# Nanobody variants against an alphaproteobacterial dihydroneopterin aldolase

Target, dihydroneopterin aldolase: MTTRDRIFVRDFVLPAEIGIYGHEFGRTQKVRFNVTVELAGSTRGARDLTTVMSYDIVTDAIRAILARGHIQFVEMLAEEIADAVLADERAACVHVRVEKLEIIDGGVGVEIVRERRAPGG

Starting nanobody (numbered sequentially, as is the target): QVQLVESGGGLVQAGASLRLSCAASGSISGSSIEVMGWYRQAPGKQRELVAAIILKTGSTNYADSVKGRFTISRDRAKNMVYLQMNSLKPEDTAVYYCNFGSFKGDELTSSWGQGTQVTVSS

In silico complex, binder last:
């Protein structure tokens, strides 16, 4: 049994330029993000800002990806978020859910799980 | 409100190089996430990302089709972004648009340039 401490961003809603249909270009729609990061190390006794991954890394990555311009697919958005989070060595695994909120009364989207490959293994 | 001026487009032969420039002016805040980059649109195609750079950190992102051939860079002091395009192919023919995107809190703002034509003949 392997358990890891987690940090998370829950129900983070931002405007995004996203989609492949013509009516989606030139406007934003609300997108909801749920990102959970399983940490490689423990949060126990952390006293140094550099020893525990900040959830700001996740929210800043999302903002930066969205600020680039129009994104065609929710799958691409989810993959880029995962890659950005896993670039930080403190992240062992990331769970990303991306939901478009304006398609139906509810959310539609994708959920992915990505793990860091262990060094030397 | 950010104004963008592109330059550097033109007609070149396959295999040549071009350098595009984009000058950003207006209300640019250092307290937000600010990204500049280049998109392109060929006739009958959708506008696609070419390259982007986070102004504060210099972190870059490239489309797979241009990796190893194009390099994006920035001059933070002048609010300039450059796209060095090497080994140009006819498939790179498009109108190239500069983009500035910014998050201020939970608000996304986006500005686009007028575009500069790049034509690569075989």

All structures and binding changes were computed by a predictive model rather than measured.

## CDR1 and CDR3 along the target helix

In our computational screen, Val35→Glu with Gly105→Asp was predicted to weaken binding greatly. In the starting nanobody, our initial working design, CDR1 Val35 rested against Ala64, Ala67 and Arg68 of a target helix, while the backbone of CDR3 Gly105 hydrogen-bonded to target Arg63. The variant could not be placed reliably. Charge beside the alanines or crowding at the glycine could have been responsible.

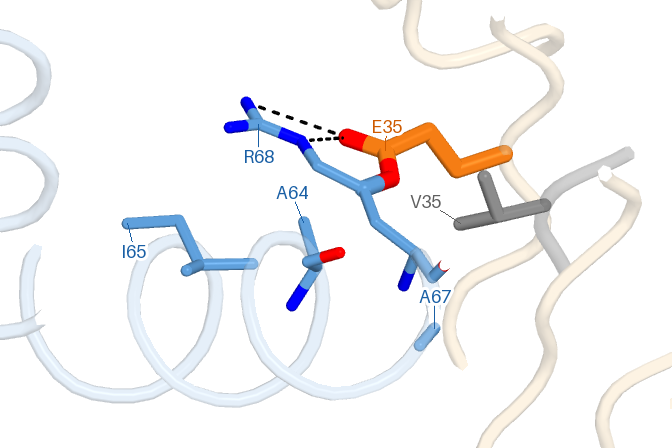
Val35→Glu near target Ala64, Ala67 and Arg68, with the old side chain gray, the new one orange and target residues blue. Only one of the repeated predictions is pictured each time, with dashes for its possible hydrogen bonds; the discussion ignores those that don't recur across predictions.

The CDR3 variant combining Asn99→Asp, Gly101→Thr and Gly105→Pro was expected to lose much of its affinity. Asn99 had grazed target Ala67, Arg68 and Gly69, and Gly101 only Ala67. No dependable complex emerged. Proline restricts the backbone and lacks an amide hydrogen, so it may have distorted the loop near target Arg63.

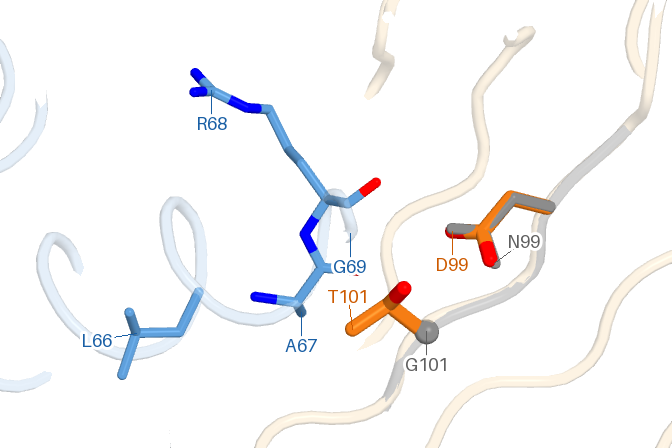
Asn99→Asp and Gly101→Thr, overlaid on the earlier pose, near target Leu66 to Gly69.

In this binder, Ile33→Phe, Ile54→Gln and Gly105→Pro sharply reduced predicted binding. CDR1 Ile33 had lain against target Asp60, Arg63 and Ala64, and CDR2 Ile54 against Ala64. The binding mode became uncertain. Each variant so far had replaced Gly105, making that change a suspect, although it was never tested alone.

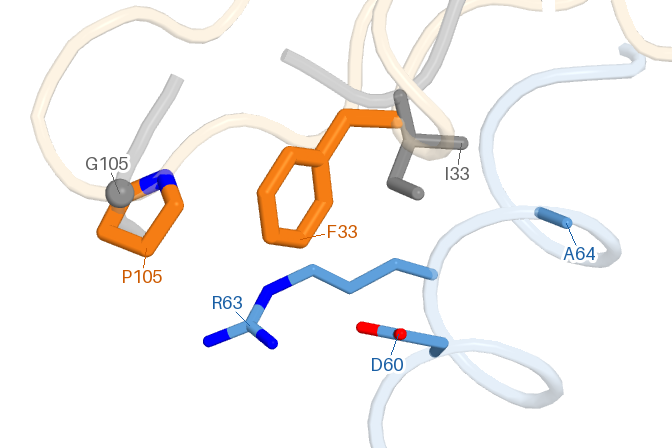
Ile33→Phe and Gly105→Pro, overlaid on the earlier pose, with target Asp60, Arg63 and Ala64.

Together, Ile33→Asn, Gly101→Ile and Leu108→Lys were predicted to leave binding about unchanged. Asn33 traded nonpolar contacts for a hydrogen bond to target Arg63, and Ile101 leaned on Ala67. CDR3 Leu108 had touched target Pro15 and Ala67; lysine kept Pro15, formed a salt bridge with Glu17 and bonded to the Leu66 backbone. The pose shifted, however, and binder Val35 lost target Ala67 and Arg68. Gains and losses apparently balanced, and the swaps were not kept.

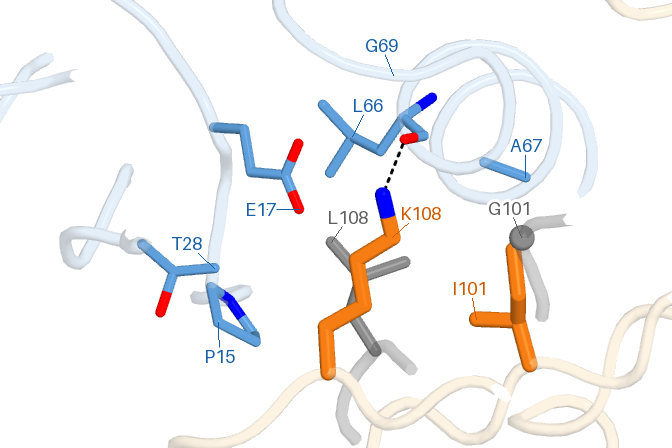
Leu108→Lys and Gly101→Ile near target Pro15, Glu17, Leu66 and Ala67.

## CDR3 near target Leu14 and Pro15

The Asp106→Glu, Leu108→Trp and Ser110→Val variant was expected to bind far more weakly. Asp106 had contacted target Leu14 and formed a salt bridge with Arg63, while Ser110 brushed Glu17. The model found no convincing placement. A longer acid may have misaligned the salt bridge, or tryptophan may have been too bulky between target Pro15 and Ala67.

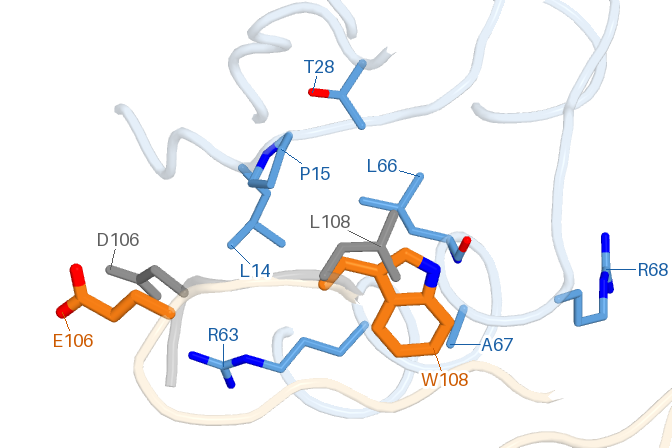
Leu108→Trp and Asp106→Glu, overlaid on the earlier pose, with target Leu14, Pro15, Arg63 and Ala67.

Ser102→Ile, Phe103→Lys and Gly105→Gln cut modelled binding severely and left the pose unresolved. Ser102 had only skimmed target Ala67, but Phe103 had nestled among Leu14, Pro15, Arg63 and Leu66. Lysine would bring positive charge into this largely nonpolar patch, beside an arginine. That was a plausible penalty, though Gly105 had also been replaced.

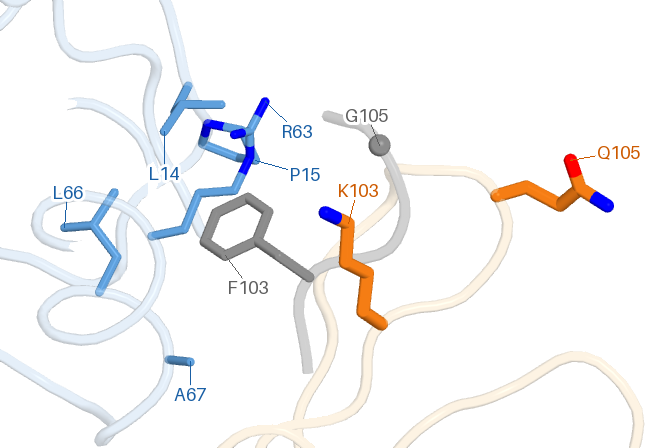
Phe103→Lys and Gly105→Gln, overlaid on the earlier pose, with target Leu14, Pro15, Arg63 and Leu66.

In our screen, Asn99→Trp, Phe103→Tyr and Asp106→Met were predicted to weaken binding. Trp99 settled against target Ala67 and Arg68. Tyr103 retained the phenylalanine's contacts, reached target Ala67 and hydrogen-bonded to the Pro15 backbone. Met106 touched target Val13 and Leu14 but could not form the salt bridge to Arg63, and the bond from binder Gly105 to Arg63 also disappeared. Losing these polar links may have outweighed the added packing.

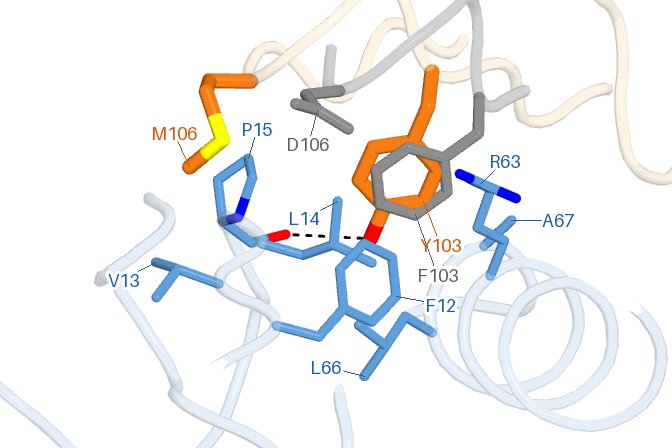
Phe103→Tyr and Asp106→Met near target Val13, Leu14, Pro15 and Arg63.

## CDR2 and CDR1 at target Ala64 and Arg68

The variant carrying Ile54→Pro, Asn61→Gln and Gly101→Asp was expected to suffer a large loss of affinity. In CDR2, Ile54 had met target Ala64 and Asn61 had met Arg68. With no trustworthy pose, the cause stayed open. Proline could have disturbed the CDR2 backbone, and aspartate would have put charge near nonpolar target Ala67.

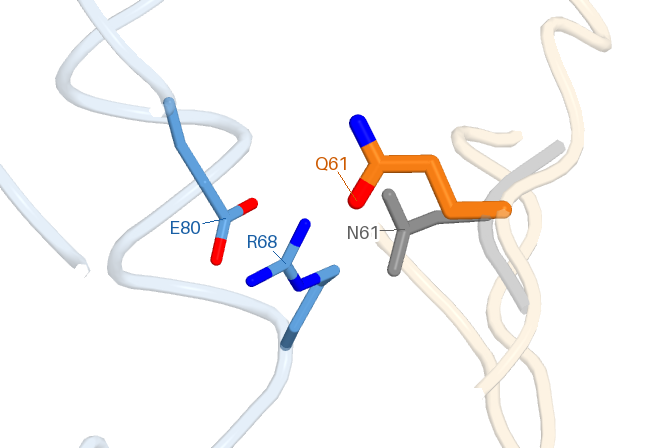
Asn61→Gln, overlaid on the earlier pose, with target Arg68 and Glu80.

In CDR1, Gly30→Asn, Ile33→Ser and Val35→Thr strongly reduced predicted binding, and no reliable complex formed. Gly30 had made no consistent contact, whereas Ile33 and Val35 had covered the target helix from Asp60 to Arg68. Since the Asn33 variant had been tolerated, polarity at position 33 alone seemed an insufficient explanation. Making both helix contacts polar at once may have cost more.

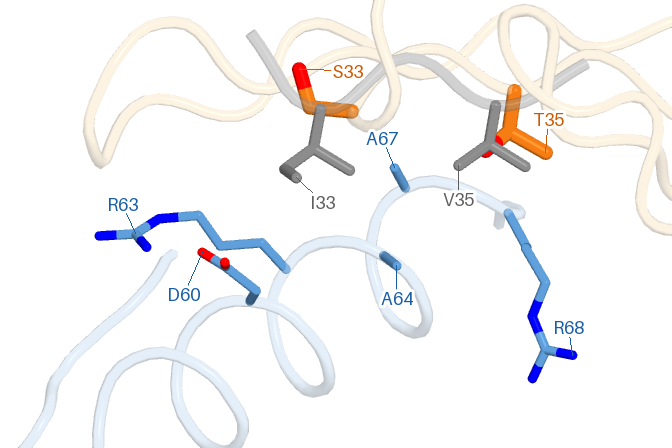
Val35→Thr and Ile33→Ser along target Asp60, Arg63, Ala64, Ala67 and Arg68.

## CDR3 between the helix and target Glu17

Phe103→Trp with Ser110→Met was predicted to strengthen binding. Tryptophan occupied the same patch of target Leu14, Pro15, Arg63 and Leu66, and added a hydrogen bond to the Arg63 backbone, which its ring NH can donate and phenylalanine's ring cannot. Met110 reached target Ala67 and Gly69, where serine had merely grazed Glu17. Binder Asn99 also gained a bond to the target Arg68 backbone. Either swap could have contributed, and both entered the working design.

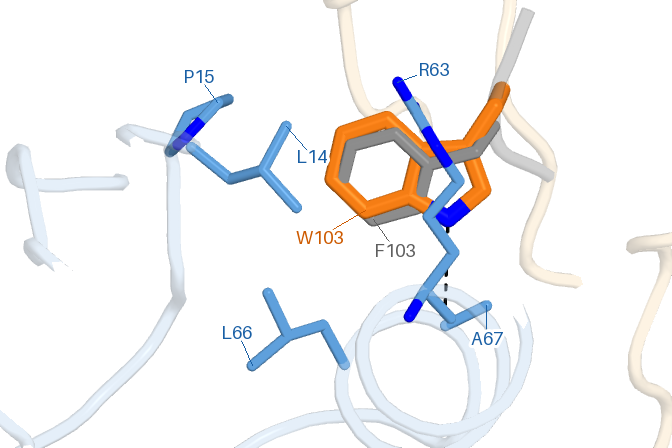
Phe103→Trp among target Leu14, Pro15, Arg63, Leu66 and Ala67.

The Ile54→Glu, Asp106→Asn and Met110→Arg variant was expected to gain affinity over that design. Arg110 replaced methionine's packing with a salt bridge to target Glu17 and hydrogen bonds to the Leu66 and Ala67 backbone. Arginine suits such a site because carbonyls near a helix end are often free to accept bonds. Asn106 stayed against target Leu14 and held Arg63 through a hydrogen bond, suggesting that charge there was dispensable. Position 54 hardly touched target Ala64 before or after. Although binder Tyr39 and Asn99 lost bonds to the target backbone at His70 and Arg68, respectively, all three swaps were carried forward.

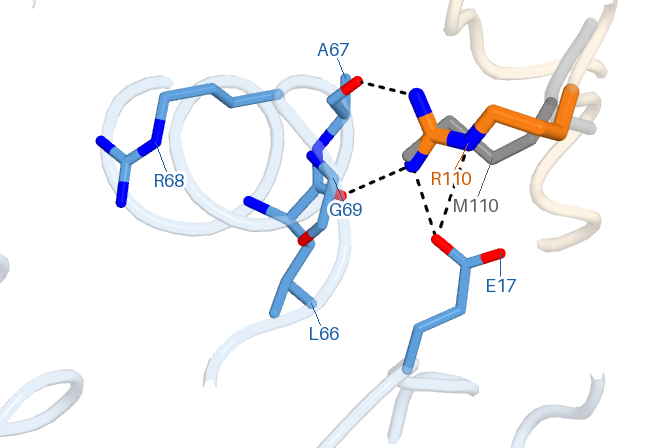
Met110→Arg with target Glu17 and Leu66 to Gly69.

In this binder, Asn61→Tyr with Leu108→Phe reduced modelled binding. Tyr61 lay against target Arg68, as asparagine had. Leu108 had by now spanned target Glu17 and Ala67, but phenylalanine kept only Ala67, while binder Arg110 drew against Glu17 and Gly69. A rigid ring may have fitted less well than leucine or lysine, consistent with the earlier Trp108 variant. The working design was retained.

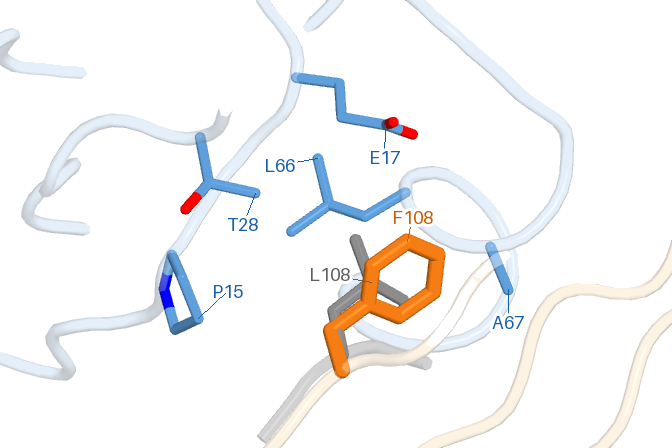
Leu108→Phe near target Pro15, Glu17, Leu66 and Ala67.

## The CDR loops and their margins

In our screen, Ser31→Tyr, Ser59→Asn and Ser102→Gly were predicted to strengthen binding. Positions 31 in CDR1 and 59 in CDR2 had no persistent target contact before or after, and position 102 still only skimmed target Ala67. The contacts did not explain the gain, which may have involved loop conformation. This variant became the working design.

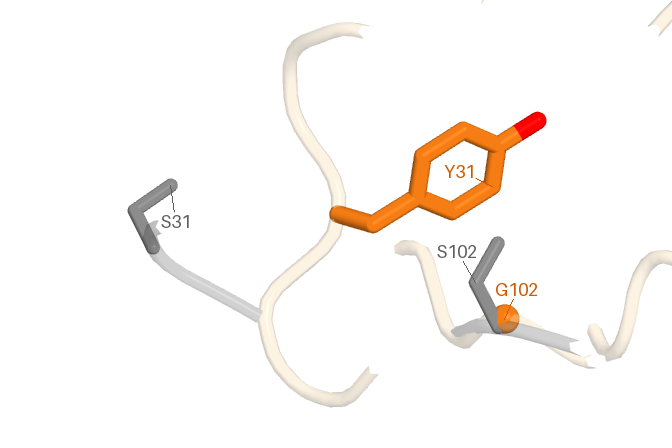
Ser102→Gly and Ser31→Tyr, with no target residue close enough to be drawn.

The Gly101→Pro and Asn106→Lys variant was expected to lose substantial affinity. Pro101 pressed on target Ala67, but Lys106 gave up Leu14 and the hydrogen bond to Arg63, only brushing Val13 and Pro15. Binder Ile33 also left the helix, and its neighbor Glu34 met target Arg63, Ala64 and Ala67 instead. Repulsion between lysine and arginine, or a stiffened CDR3, could have driven the rearrangement.

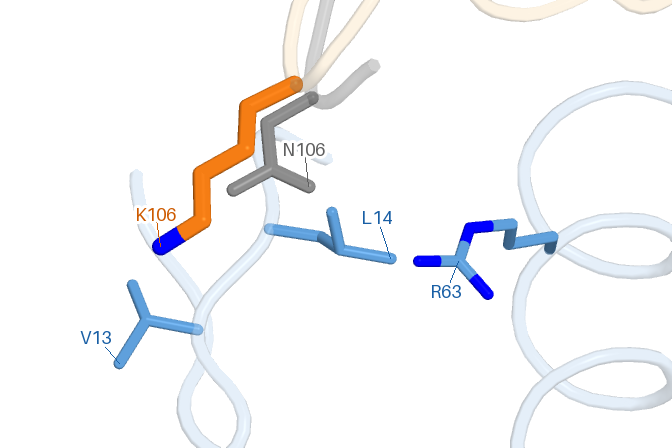
Asn106→Lys with target Val13, Leu14 and Arg63.

Trp103→Tyr with Arg110→Glu lowered predicted binding drastically, leaving no credible pose. Tyrosine removed the indole that had bonded to the target Arg63 backbone. Glutamate would face target Glu17 with like charge and could not donate bonds to the Leu66 and Ala67 carbonyls. Because Tyr103 had fitted its patch in an earlier variant, the charge reversal seemed the likelier cause.

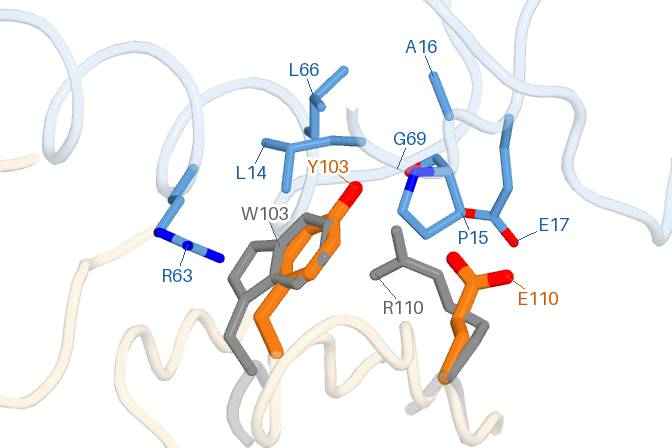
Trp103→Tyr and Arg110→Glu, overlaid on the earlier pose, with target Leu14, Pro15, Glu17, Arg63 and Leu66.

Val35→Lys with Gly105→Leu was predicted to weaken binding greatly. Lys35 kept target Arg68 but lost Ala64 and Ala67, and binder Ile33 came off the helix. New contacts, from binder Glu34 to target Ala67 and a salt bridge from binder Glu54 to target Arg68, evidently did not compensate. Leu105 preserved the backbone bond to target Arg63, so replacing the glycine did not necessarily break it. The loss may instead have reflected disrupted CDR1 packing.

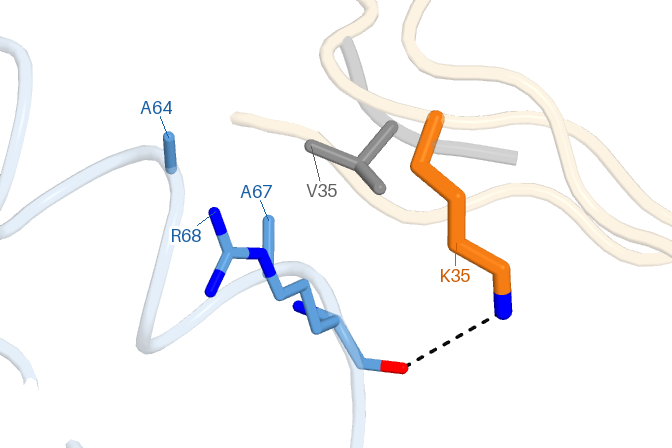
Val35→Lys beside target Ala64, Ala67 and Arg68.

## The interface as a whole

The best design overall carried Ser31→Tyr, Ile54→Glu, Ser59→Asn, Ser102→Gly, Phe103→Trp, Asp106→Asn and Ser110→Arg. It had a confidently modelled interface and was predicted to bind far better than the starting nanobody.

Final sequence: QVQLVESGGGLVQAGASLRLSCAASGSISGYSIEVMGWYRQAPGKQRELVAAIELKTGNTNYADSVKGRFTISRDRAKNMVYLQMNSLKPEDTAVYYCNFGGWKGNELTRSWGQGTQVTVSS

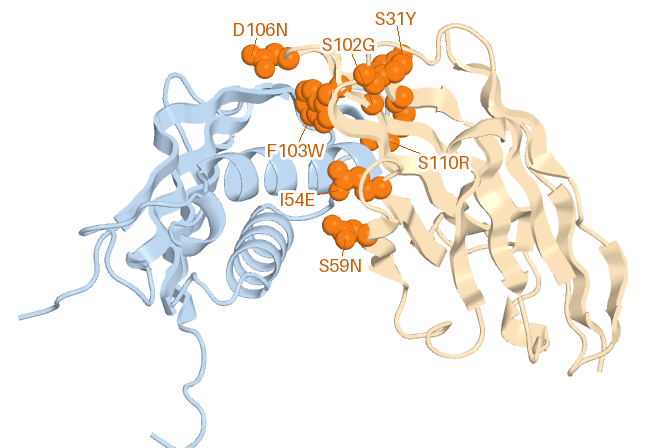
The whole final complex, with the target pale blue, the binder pale orange and side chains that differ from the start as orange spheres.

The predictions favored a binder that covered the target helix from Asp60 to Arg68 and reached across to Leu14, Pro15 and Glu17. Aliphatic Ile33 and Val35 suited the helix face around target Ala64 and Ala67, while binder Tyr39, Leu49, Ala52 and Asn61 gathered around target Arg68. In CDR3, the preferred residues were tryptophan at 103 for the nonpolar patch and nearby backbone, glycine at 105, a short hydrogen-bond acceptor at 106 for target Arg63, and a non-aromatic chain such as leucine at 108. Arginine at 110 suited target Glu17 and the helix-end carbonyls.

The predictions disfavored variants with polar or charged residues at binder position 35, any tested replacement of Gly105, lysine at 103 or 106, rings at 108, or an acid at 110. Because swaps were always made in groups, these preferences remained inferences about the individual positions.